Designing a minibinder against a gamma-glutamylcyclotransferase

The surface this binder covers is built largely from loops, with aromatic and other nonpolar side chains lying beside a cluster of acidic ones. It belongs to a gamma-glutamylcyclotransferase from Gammaproteobacteria, and the 69-residue binder meets it with an N-terminal loop and two helices. All structures and binding effects described here are computed, and none has been measured.

Target sequence: MTIRVAVYGTLKKGLSNAHYLEHAHYLGTDCLTDIVLYDLGPWPGARLEASLGIDVEVYEIDTNQLQQLDELEDYDAIEPRNGMYDRIQIETRFGLAWVYLYLLPVEGRPRICSGGWLPGEGRDHRNMNDMEETTI

Starting binder: SFLPGAEDITEEEIEDFLSFLVDAFLSNGSYSKSERLRKFRRAGERLEKRFGPDFKDIFERFLRRLEAN

Computed backbone of the complex, before any changes:
Amino acid sequence: MTIRVAVYGTLKKGLSNAHYLEHAHYLGTDCLTDIVLYDLGPWPGARLEASLGIDVEVYEIDTNQLQQLDELEDYDAIEPRNGMYDRIQIETRFGLAWVYLYLLPVEGRPRICSGGWLPGEGRDHRNMNDMEETTI
Amino acid sequence: SFLPGAEDITEEEIEDFLSFLVDAFLSNGSYSKSERLRKFRRAGERLEKRFGPDFKDIFERFLRRLEAN
């Protein structure tokens, strides 16, 4: 059984948790319109809301790697509502992939409607397309 | 994606996140008191696991605000 994950935050190449995927098979990038990101400060959280396209990296992983990601994201397989993140399958150009969705409140946090979570190449942490309180 | 390493986050960033989280739980009427306390304590457990016990005093300040309301 092939398991895929699409990651948008600290798990991406060059970011603080990228080591969780260093032995995973990188498949490539995609742009997902089914999710939006919220800027939680030092990390992001996705919600299942329409967007102009959020950049993700897609990896093929095994069950041990999925278990490690579930521990990092505080995904509760017994009662997902109790975890900090849930996960669902979303279609990517590489097939269905797991995407972690932030479950705690987001009211008042900046919305990132396009692009992604990047300190560095191509974009800073602030969402350049966000018209609200975030400065470009 | 979840928390960075301890050296990538400041005490002020943690305090800002926790202050926001308490305010958001209190303003959202769909959470019962027991549910928001349970979720906040769960988040505190994960933060302590990631950052160590020095975080605990900060967390307890915000938990007391949530318990009082």
């Amino acid at each position: 059984m092939t398991i895929r994950v699409a990651v948008y935050g600290t798990l991406k190449k060059g970011l603080s948790n990228a080591h969780y995927l260093e032995h995973a098979h990188y498949l490539g990038t995609d742009c997902l319109t089914d999710i939006v990101l919220y800027d939680l400060g030092p990390w992001p959280g996705a919600r299942l809301e329409a967007s102009l396209g959020i950049d993700v990296e897609v990896y093929e992983i095994d069950t041990n790697q999925l278990q490690q990601l579930d521990e990092l994201e505080d995904y509760d397989a017994i009662e997902p509502r109790n975890g900090m993140y849930d996960r669902i399958q979303i279609e990517t150009r590489f097939g269905l992939a797991w995407v972690y969705l932030y479950l705690l409140p987001v009211e008042g946090r900046p919305r990132i409607c396009s692009g992604g979570w990047l300190p560095g190449e191509g974009r800073d942490h602030r969402n350049m397309n966000d018209m609200e309180e975030t400065t470009i | 994606s979840f928390l960075p390493g301890a050296e990538d986050i400041t005490e002020e960033e943690i305090e800002d996140f926790l202050s926001f989280l308490v305010d958001a739980f209190l303003s959202n009427g769909s959470y019962s008191k027991s549910e928001r306390l349970r979720k906040f304590r769960r988040a505190g457990e994960r933060l302590e696991k990631r950052f160590g016990p020095d975080f605990k005093d900060i967390f307890e300040r915000f938990l007391r605000r949530l318990e009082a309301n």

Each round makes one or more swaps in the incumbent, the best design so far, and compares the result with it.

Round 1. What does p.Leu3Thr/p.Ile9Phe/p.Phe17Tyr do to the starting design? In the binder's N-terminal loop, Leu3 touches target Trp43 and makes a backbone hydrogen bond to target Asn17, while Ile9 rests on target Pro42. Phe17, in the first helix, also lies against Trp43. Prediction: The variant comes out far behind and is dropped. Thr3 trades its old partners for target Ser16, Phe9 touches Pro42 and target Arg123, and Tyr17 adds a hydrogen bond to target Tyr102. Binder Ser1 and Phe2 lose their hydrogen bonds to target Gly9 and Thr10, respectively. The N-terminus may be unsettled, but no single swap can be blamed.

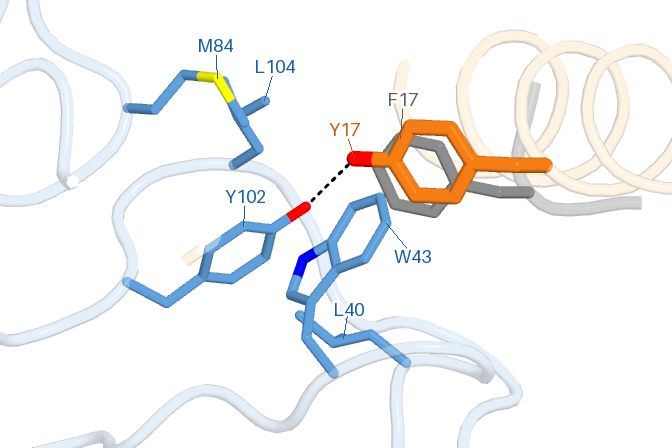
The p.Phe17Tyr swap near target Leu40, Trp43, Met84, Tyr102 and Leu104, with the old side chain gray, the new one orange and target residues blue. Dashes in these pictures mark polar contacts in a single prediction; some don't hold up in repeat predictions, and the text doesn't count them.

Round 2. How does p.Asn28Ser fare? Binder Asn28, in the loop after the first helix, hydrogen-bonds to target Glu107. Prediction: Affinity is expected to stay about the same, and the incumbent remains. The shorter serine only grazes Glu107, and binder Leu21 loses touch with target Pro105. The hydrogen bond is probably worth little, as is common where water can take a partner's place.

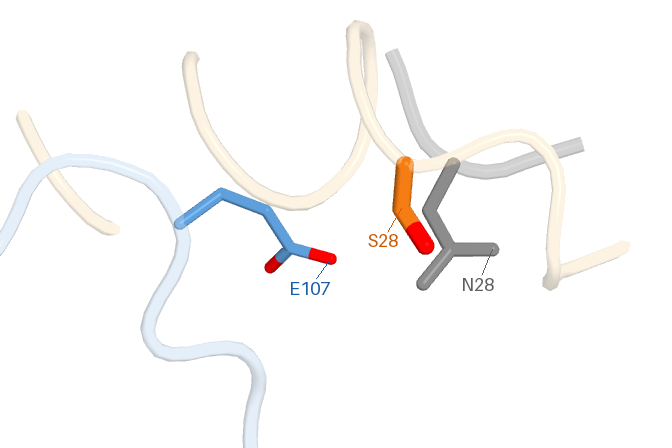
The p.Asn28Ser swap beside target Glu107.

Round 3. What follows from p.Asp8Ser? Asp8, in the binder's N-terminal loop, has only glancing contact with target Ser16. Prediction: The two designs are about level in the model, so the swap is not kept. Ser8 is just as loosely engaged, suggesting that the negative charge contributes little here. Binder Ser1 loses its bond to target Tyr85, and Phe2 its contact with target Leu72, at no evident cost.

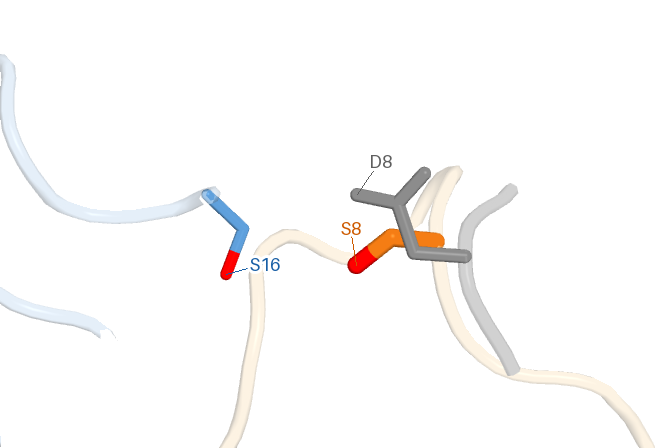
The p.Asp8Ser swap beside target Ser16.

Round 4. What is the effect of p.Leu3Ala? Binder Leu3 sets its side chain against target Trp43 and bonds through its backbone to target Asn17. Prediction: The variant comes out ahead and becomes the incumbent. Ala3 keeps the backbone bond and gives up the Trp43 contact, while binder Phe20 gains a contact with target Gly108. The backbone seems to do the useful work at this position, and a smaller side chain may let the loop settle more comfortably.

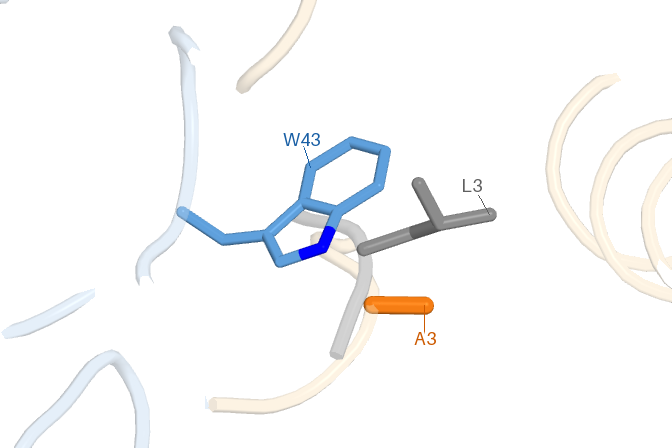
The p.Leu3Ala swap beside target Trp43.

Round 5. Where does p.Phe17Val leave the design? In the incumbent, the ring of binder Phe17 lies against target Leu40 and Trp43. Prediction: Computed affinity is far lower, and the swap is discarded. Val17 touches Trp43 and target Pro42 but no longer reaches Leu40. Binder Ile9 also loses Trp43, and Asn28 loses its bond to target Glu107. A short, branched side chain probably cannot fill the space that the flat ring occupies.

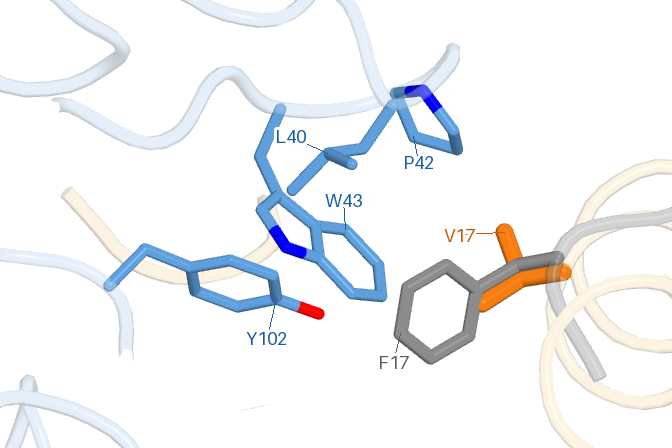
The p.Phe17Val swap among target Leu40, Pro42, Trp43 and Tyr102.

Round 6. How does p.Asn28Ser fare now that the binder carries Ala3? Asn28 both touches and hydrogen-bonds to target Glu107. Prediction: The variant is about as likely to bind as the incumbent, by the model, and is not adopted. Serine again makes only marginal contact with Glu107, and binder Phe20 slips off target Gly108. The same result in two backgrounds strengthens the inference that this hydrogen bond is dispensable.

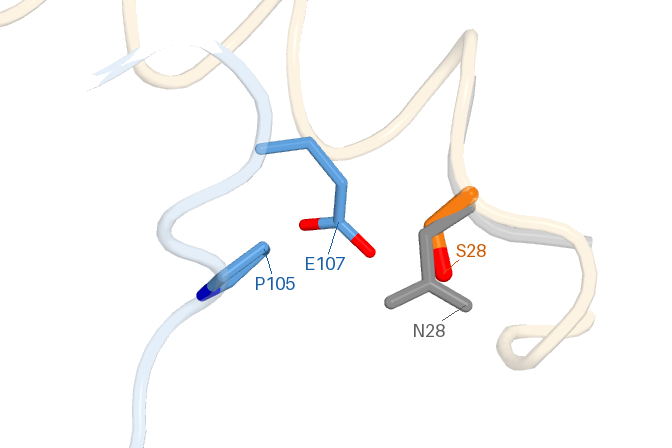
The p.Asn28Ser swap near target Pro105 and Glu107.

Round 7. What happens with p.Leu21Arg? Leu21, in the binder's first helix, nestles against target Leu104 and Pro105. Prediction: The variant is far less likely to bind, by the model, and the incumbent stays. No reliable bound arrangement emerges, so new contacts cannot be described. A plausible reason is that a long, charged side chain suits this nonpolar patch poorly, since burying a charge without a partner is costly.

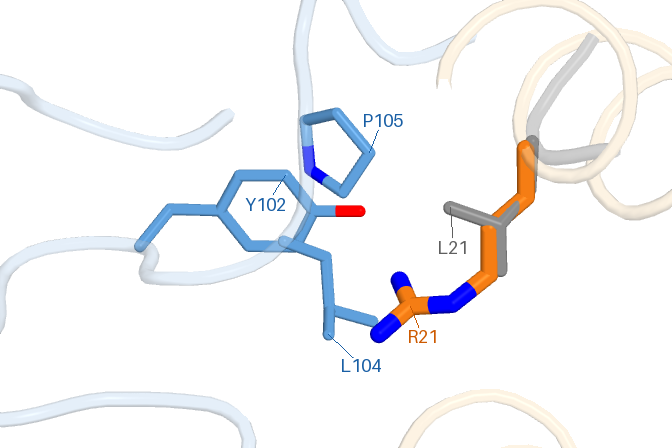
The p.Leu21Arg swap, with the variant laid onto the earlier design's pose, near target Tyr102, Leu104 and Pro105.

Round 8. What does p.Phe20Glu bring? Binder Phe20, in the first helix, leans on target Gly108 and Arg109. Prediction: The swap is expected to enhance affinity, and it is carried forward. Glu20 touches Arg109 without forming a salt bridge. Binder Phe17 now contacts Arg109 too and hydrogen-bonds to it through the backbone, while Ala24 reaches target Glu107. Replacing the rigid ring with a flexible side chain may let the helix and this target loop fit together better, so the gain need not come from charge.

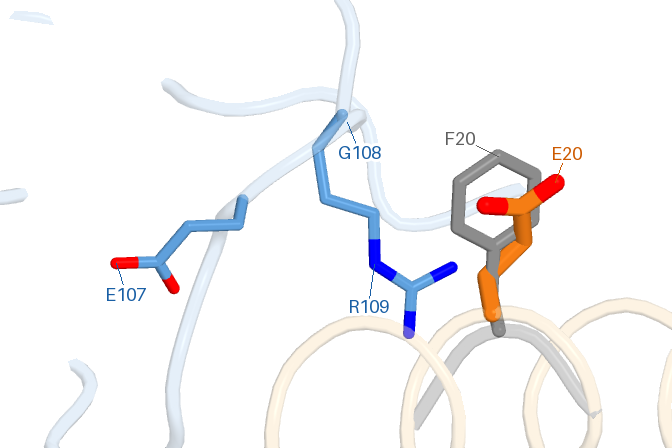
The p.Phe20Glu swap near target Glu107, Gly108 and Arg109.

Round 9. How does p.Phe2Met compare with the incumbent? Binder Phe2 sits among target Trp43, Leu72, Glu73, Met84 and Tyr85, with backbone hydrogen bonds to target Thr10, Asn17 and Glu73. Prediction: The variant scores far below the incumbent in the model and is set aside. Met2 keeps most of these partners but loses Trp43 and the bond to Asn17. Farther away, binder Glu13, Leu21 and Ala24 lose contacts with target Pro42, Pro105 and Glu107, respectively. In this background, the ring appears to help seat both the loop and the first helix.

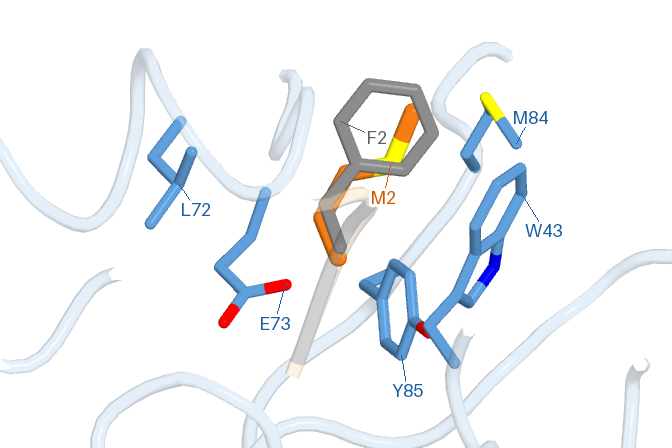
The p.Phe2Met swap among target Trp43, Leu72, Glu73, Met84 and Tyr85.

Round 10. What comes of p.Pro4Val? Pro4, in the binder's N-terminal loop, rests against target Pro42 and Trp43. Prediction: Modelled affinity is essentially unchanged, and proline stays. Val4 retains only Trp43, and binder Ser1 loses some of its hold on target Gly9 and Thr10. Meanwhile binder Ala3, Ile14 and Phe17 pick up target Leu72, Trp43 and Pro42, respectively. These gains may offset the losses.

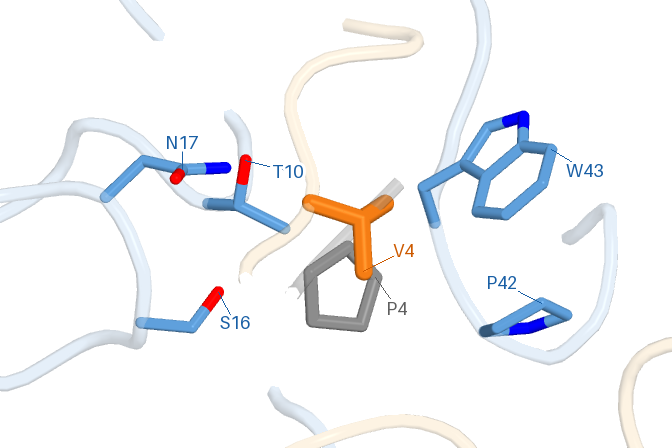
The p.Pro4Val swap near target Thr10, Ser16, Asn17, Pro42 and Trp43.

Round 11. What is the effect of p.Phe2Leu? The incumbent's Phe2 still occupies the pocket lined by target Trp43, Leu72, Glu73, Met84 and Tyr85. Prediction: The swap is expected to reduce affinity greatly, and it is not kept. The model cannot place this variant on the target with any certainty. Leucine is hydrophobic but shorter than phenylalanine and branched, so the pocket probably depends on shape and reach as well as nonpolar character.

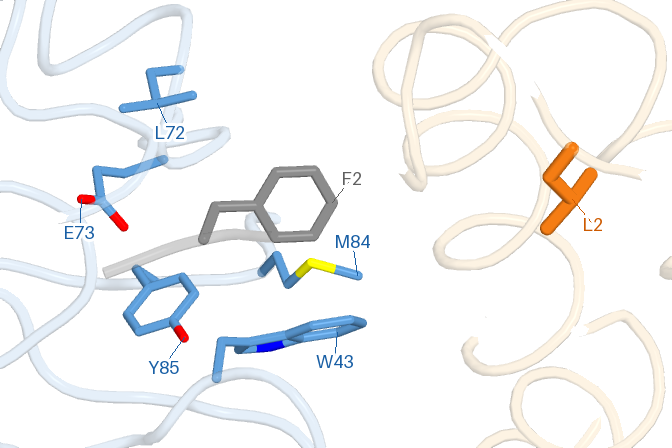
The p.Phe2Leu swap, with the variant laid onto the earlier design's pose, near target Trp43, Leu72, Glu73, Met84 and Tyr85.

Round 12. Where does p.Arg50Lys leave the design? Arg50, in the binder's second helix, hydrogen-bonds to target Asn17. Prediction: The variant roughly ties with the incumbent, which remains in place. Lys50 keeps the positive charge but merely brushes Asn17 and target Leu72. The arginine's hydrogen bond therefore seems to add little.

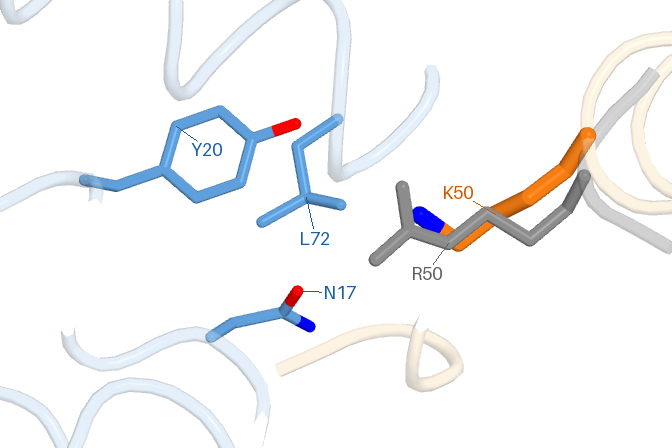
The p.Arg50Lys swap near target Asn17, Tyr20 and Leu72.

Round 13. What does p.Phe2Met/p.Gly5Arg/p.Asn28Ser do? Binder Phe2 fills its pocket between target Trp43 and Tyr85, Gly5 in the same loop has no lasting contact with the target, and Asn28 bonds to target Glu107. Prediction: The variant scores above the incumbent in the model, and all three swaps are carried forward. Met2 touches target Leu72, Glu73 and Met84 and keeps the backbone bonds to target Thr10, Asn17 and Glu73. Arg5 lies against target His19 and bonds through its backbone to target Ser16, which binder Asp8 now hydrogen-bonds to as well. Ser28 bonds to Glu107.

Alone, Met2 is strongly unfavorable in the prediction and Ser28 is neutral, so the new attachment around Arg5 is a tempting explanation. However, Arg5 is never tested alone, and the credit belongs to the combination.

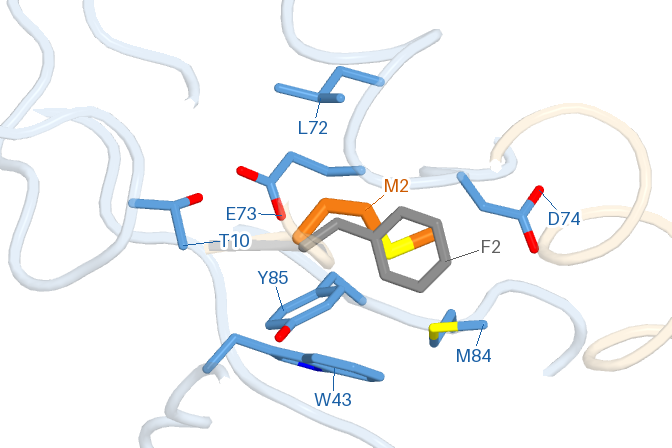
The p.Phe2Met swap among target Thr10, Trp43, Leu72, Glu73, Asp74, Met84 and Tyr85.

Round 14. How does p.Glu20Arg fare? Binder Glu20 lies against the oppositely charged target Arg109. Prediction: Computed affinity hardly moves, and glutamate is retained. Arg20 still touches Arg109 despite bringing like charges together, and binder Lys49 loses its salt bridge with target Glu71. Tolerance of a reversed charge suggests that the gain in round 8 owes more to removing the ring than to electrostatic attraction.

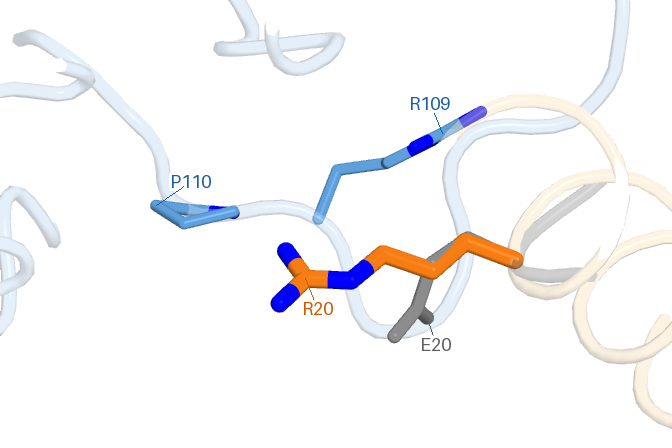
The p.Glu20Arg swap near target Arg109 and Pro110.

Round 15. What follows from p.Ser1Ala? Binder Ser1 hydrogen-bonds to the backbone of target Gly9 and Thr10, and its own backbone bonds to target Tyr8 and Tyr85. Prediction: The variant comes out behind, so serine stays. Ala1 touches Gly9, Thr10 and target Leu11, but of its hydrogen bonds only the one to Tyr85 survives. Binder Arg5 and Asp8 also lose their bonds to target Ser16. The hydroxyl probably helps position the tip of the loop in a way that a methyl group cannot.

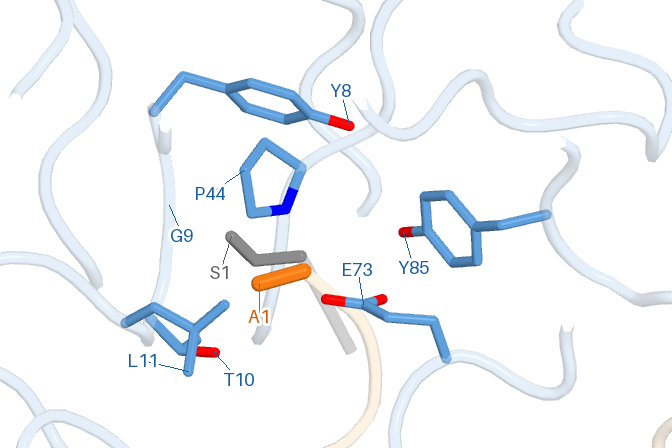
The p.Ser1Ala swap among target Tyr8, Gly9, Thr10, Leu11, Pro44, Glu73 and Tyr85.

Round 16. What happens with p.Phe17Leu? Binder Phe17 now touches target Leu40, Trp43 and Arg109, with a backbone hydrogen bond to Arg109. Prediction: Modelled affinity is much lower, and the incumbent holds. Leu17 contacts Leu40, Trp43 and target Pro42 but loses Arg109 entirely, and the binder's bonds to target Ser16 disappear. Together with the valine result, this suggests that the site needs the broad face of a ring, which these aliphatic side chains lack.

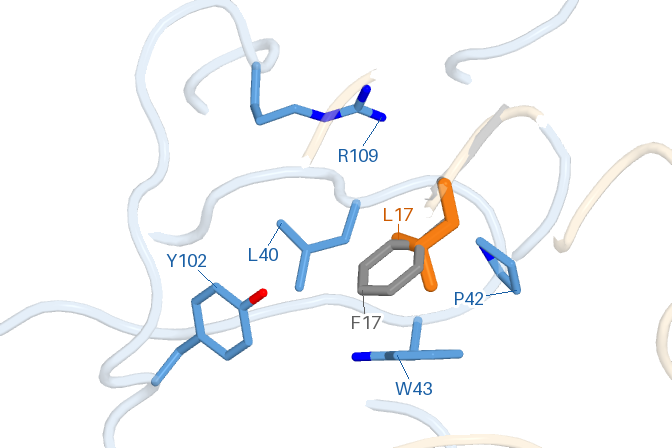
The p.Phe17Leu swap among target Leu40, Pro42, Trp43, Tyr102 and Arg109.

Round 17. What comes of p.Phe17Asn/p.Glu20Asp/p.Arg42Ala? Binder Phe17 contacts target Leu40, Trp43 and Arg109, and Glu20 also touches Arg109. Arg42, in the second helix, forms salt bridges with target Asp74 and Asp76 and bonds to the backbone of target Asn82. Prediction: The variant is less likely to bind, by the model, and is not adopted. The binder's new Asn17 touches Trp43 and bonds to the backbone of Leu40, Asp20 stays against Arg109, and Ala42 makes no persistent contact. Losing the ring and the salt bridges could each matter, but their effects cannot be separated. The contacts do not explain why the setback is milder than with leucine or valine alone at position 17.

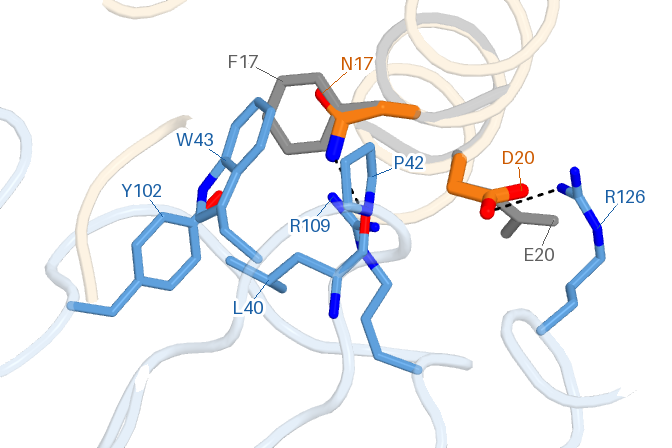
The p.Phe17Asn/p.Glu20Asp swaps near target Leu40, Pro42, Trp43, Tyr102, Arg109 and Arg126.

The best design overall is the one from round 13, which carries p.Phe2Met/p.Leu3Ala/p.Gly5Arg/p.Phe20Glu/p.Asn28Ser relative to the start. It comes out far ahead of the starting design in the prediction, and its interface is modelled with confidence.

Final binder: SMAPRAEDITEEEIEDFLSELVDAFLSSGSYSKSERLRKFRRAGERLEKRFGPDFKDIFERFLRRLEAN

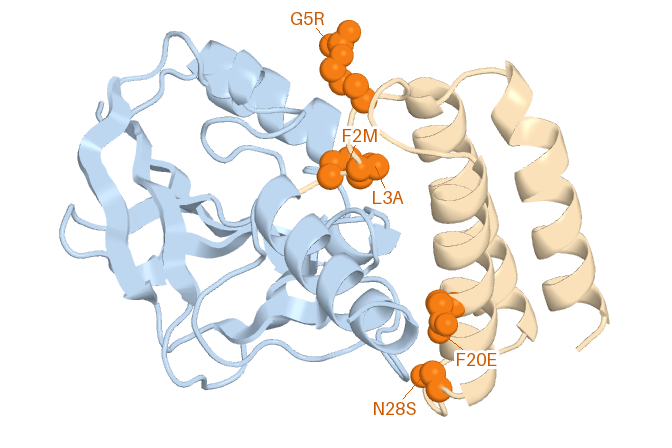
The whole final complex, with the target pale blue, the binder pale orange and the side chains that differ from the start shown as orange spheres.

What does this target want from a binder? The predictions favor an N-terminal loop held by hydrogen bonds, with serine at position 1 against target Gly9 and Thr10 and a small alanine at position 3. Position 2 needs a large nonpolar side chain beside target Leu72, Glu73 and Met84. Phenylalanine serves there, while methionine is favored only in the company of binder Arg5 and Ser28.

Along the first helix, the predictions favor phenylalanine at position 17 against target Leu40, Trp43 and Arg109, and leucine at position 21 against target Leu104 and Pro105. Position 20 does well with a long, flexible side chain of either charge. The second helix offers Arg42, Arg46 and Lys49 to target Glu71, Asp74 and Asp76, a sensible pairing, although none of those binder residues is tested alone. Binder positions 4, 8, 28 and 50 tolerate the single swaps tried. The predictions argue against alanine at position 1, leucine or an unaccompanied methionine swap at position 2, valine or leucine at position 17, and arginine at position 21.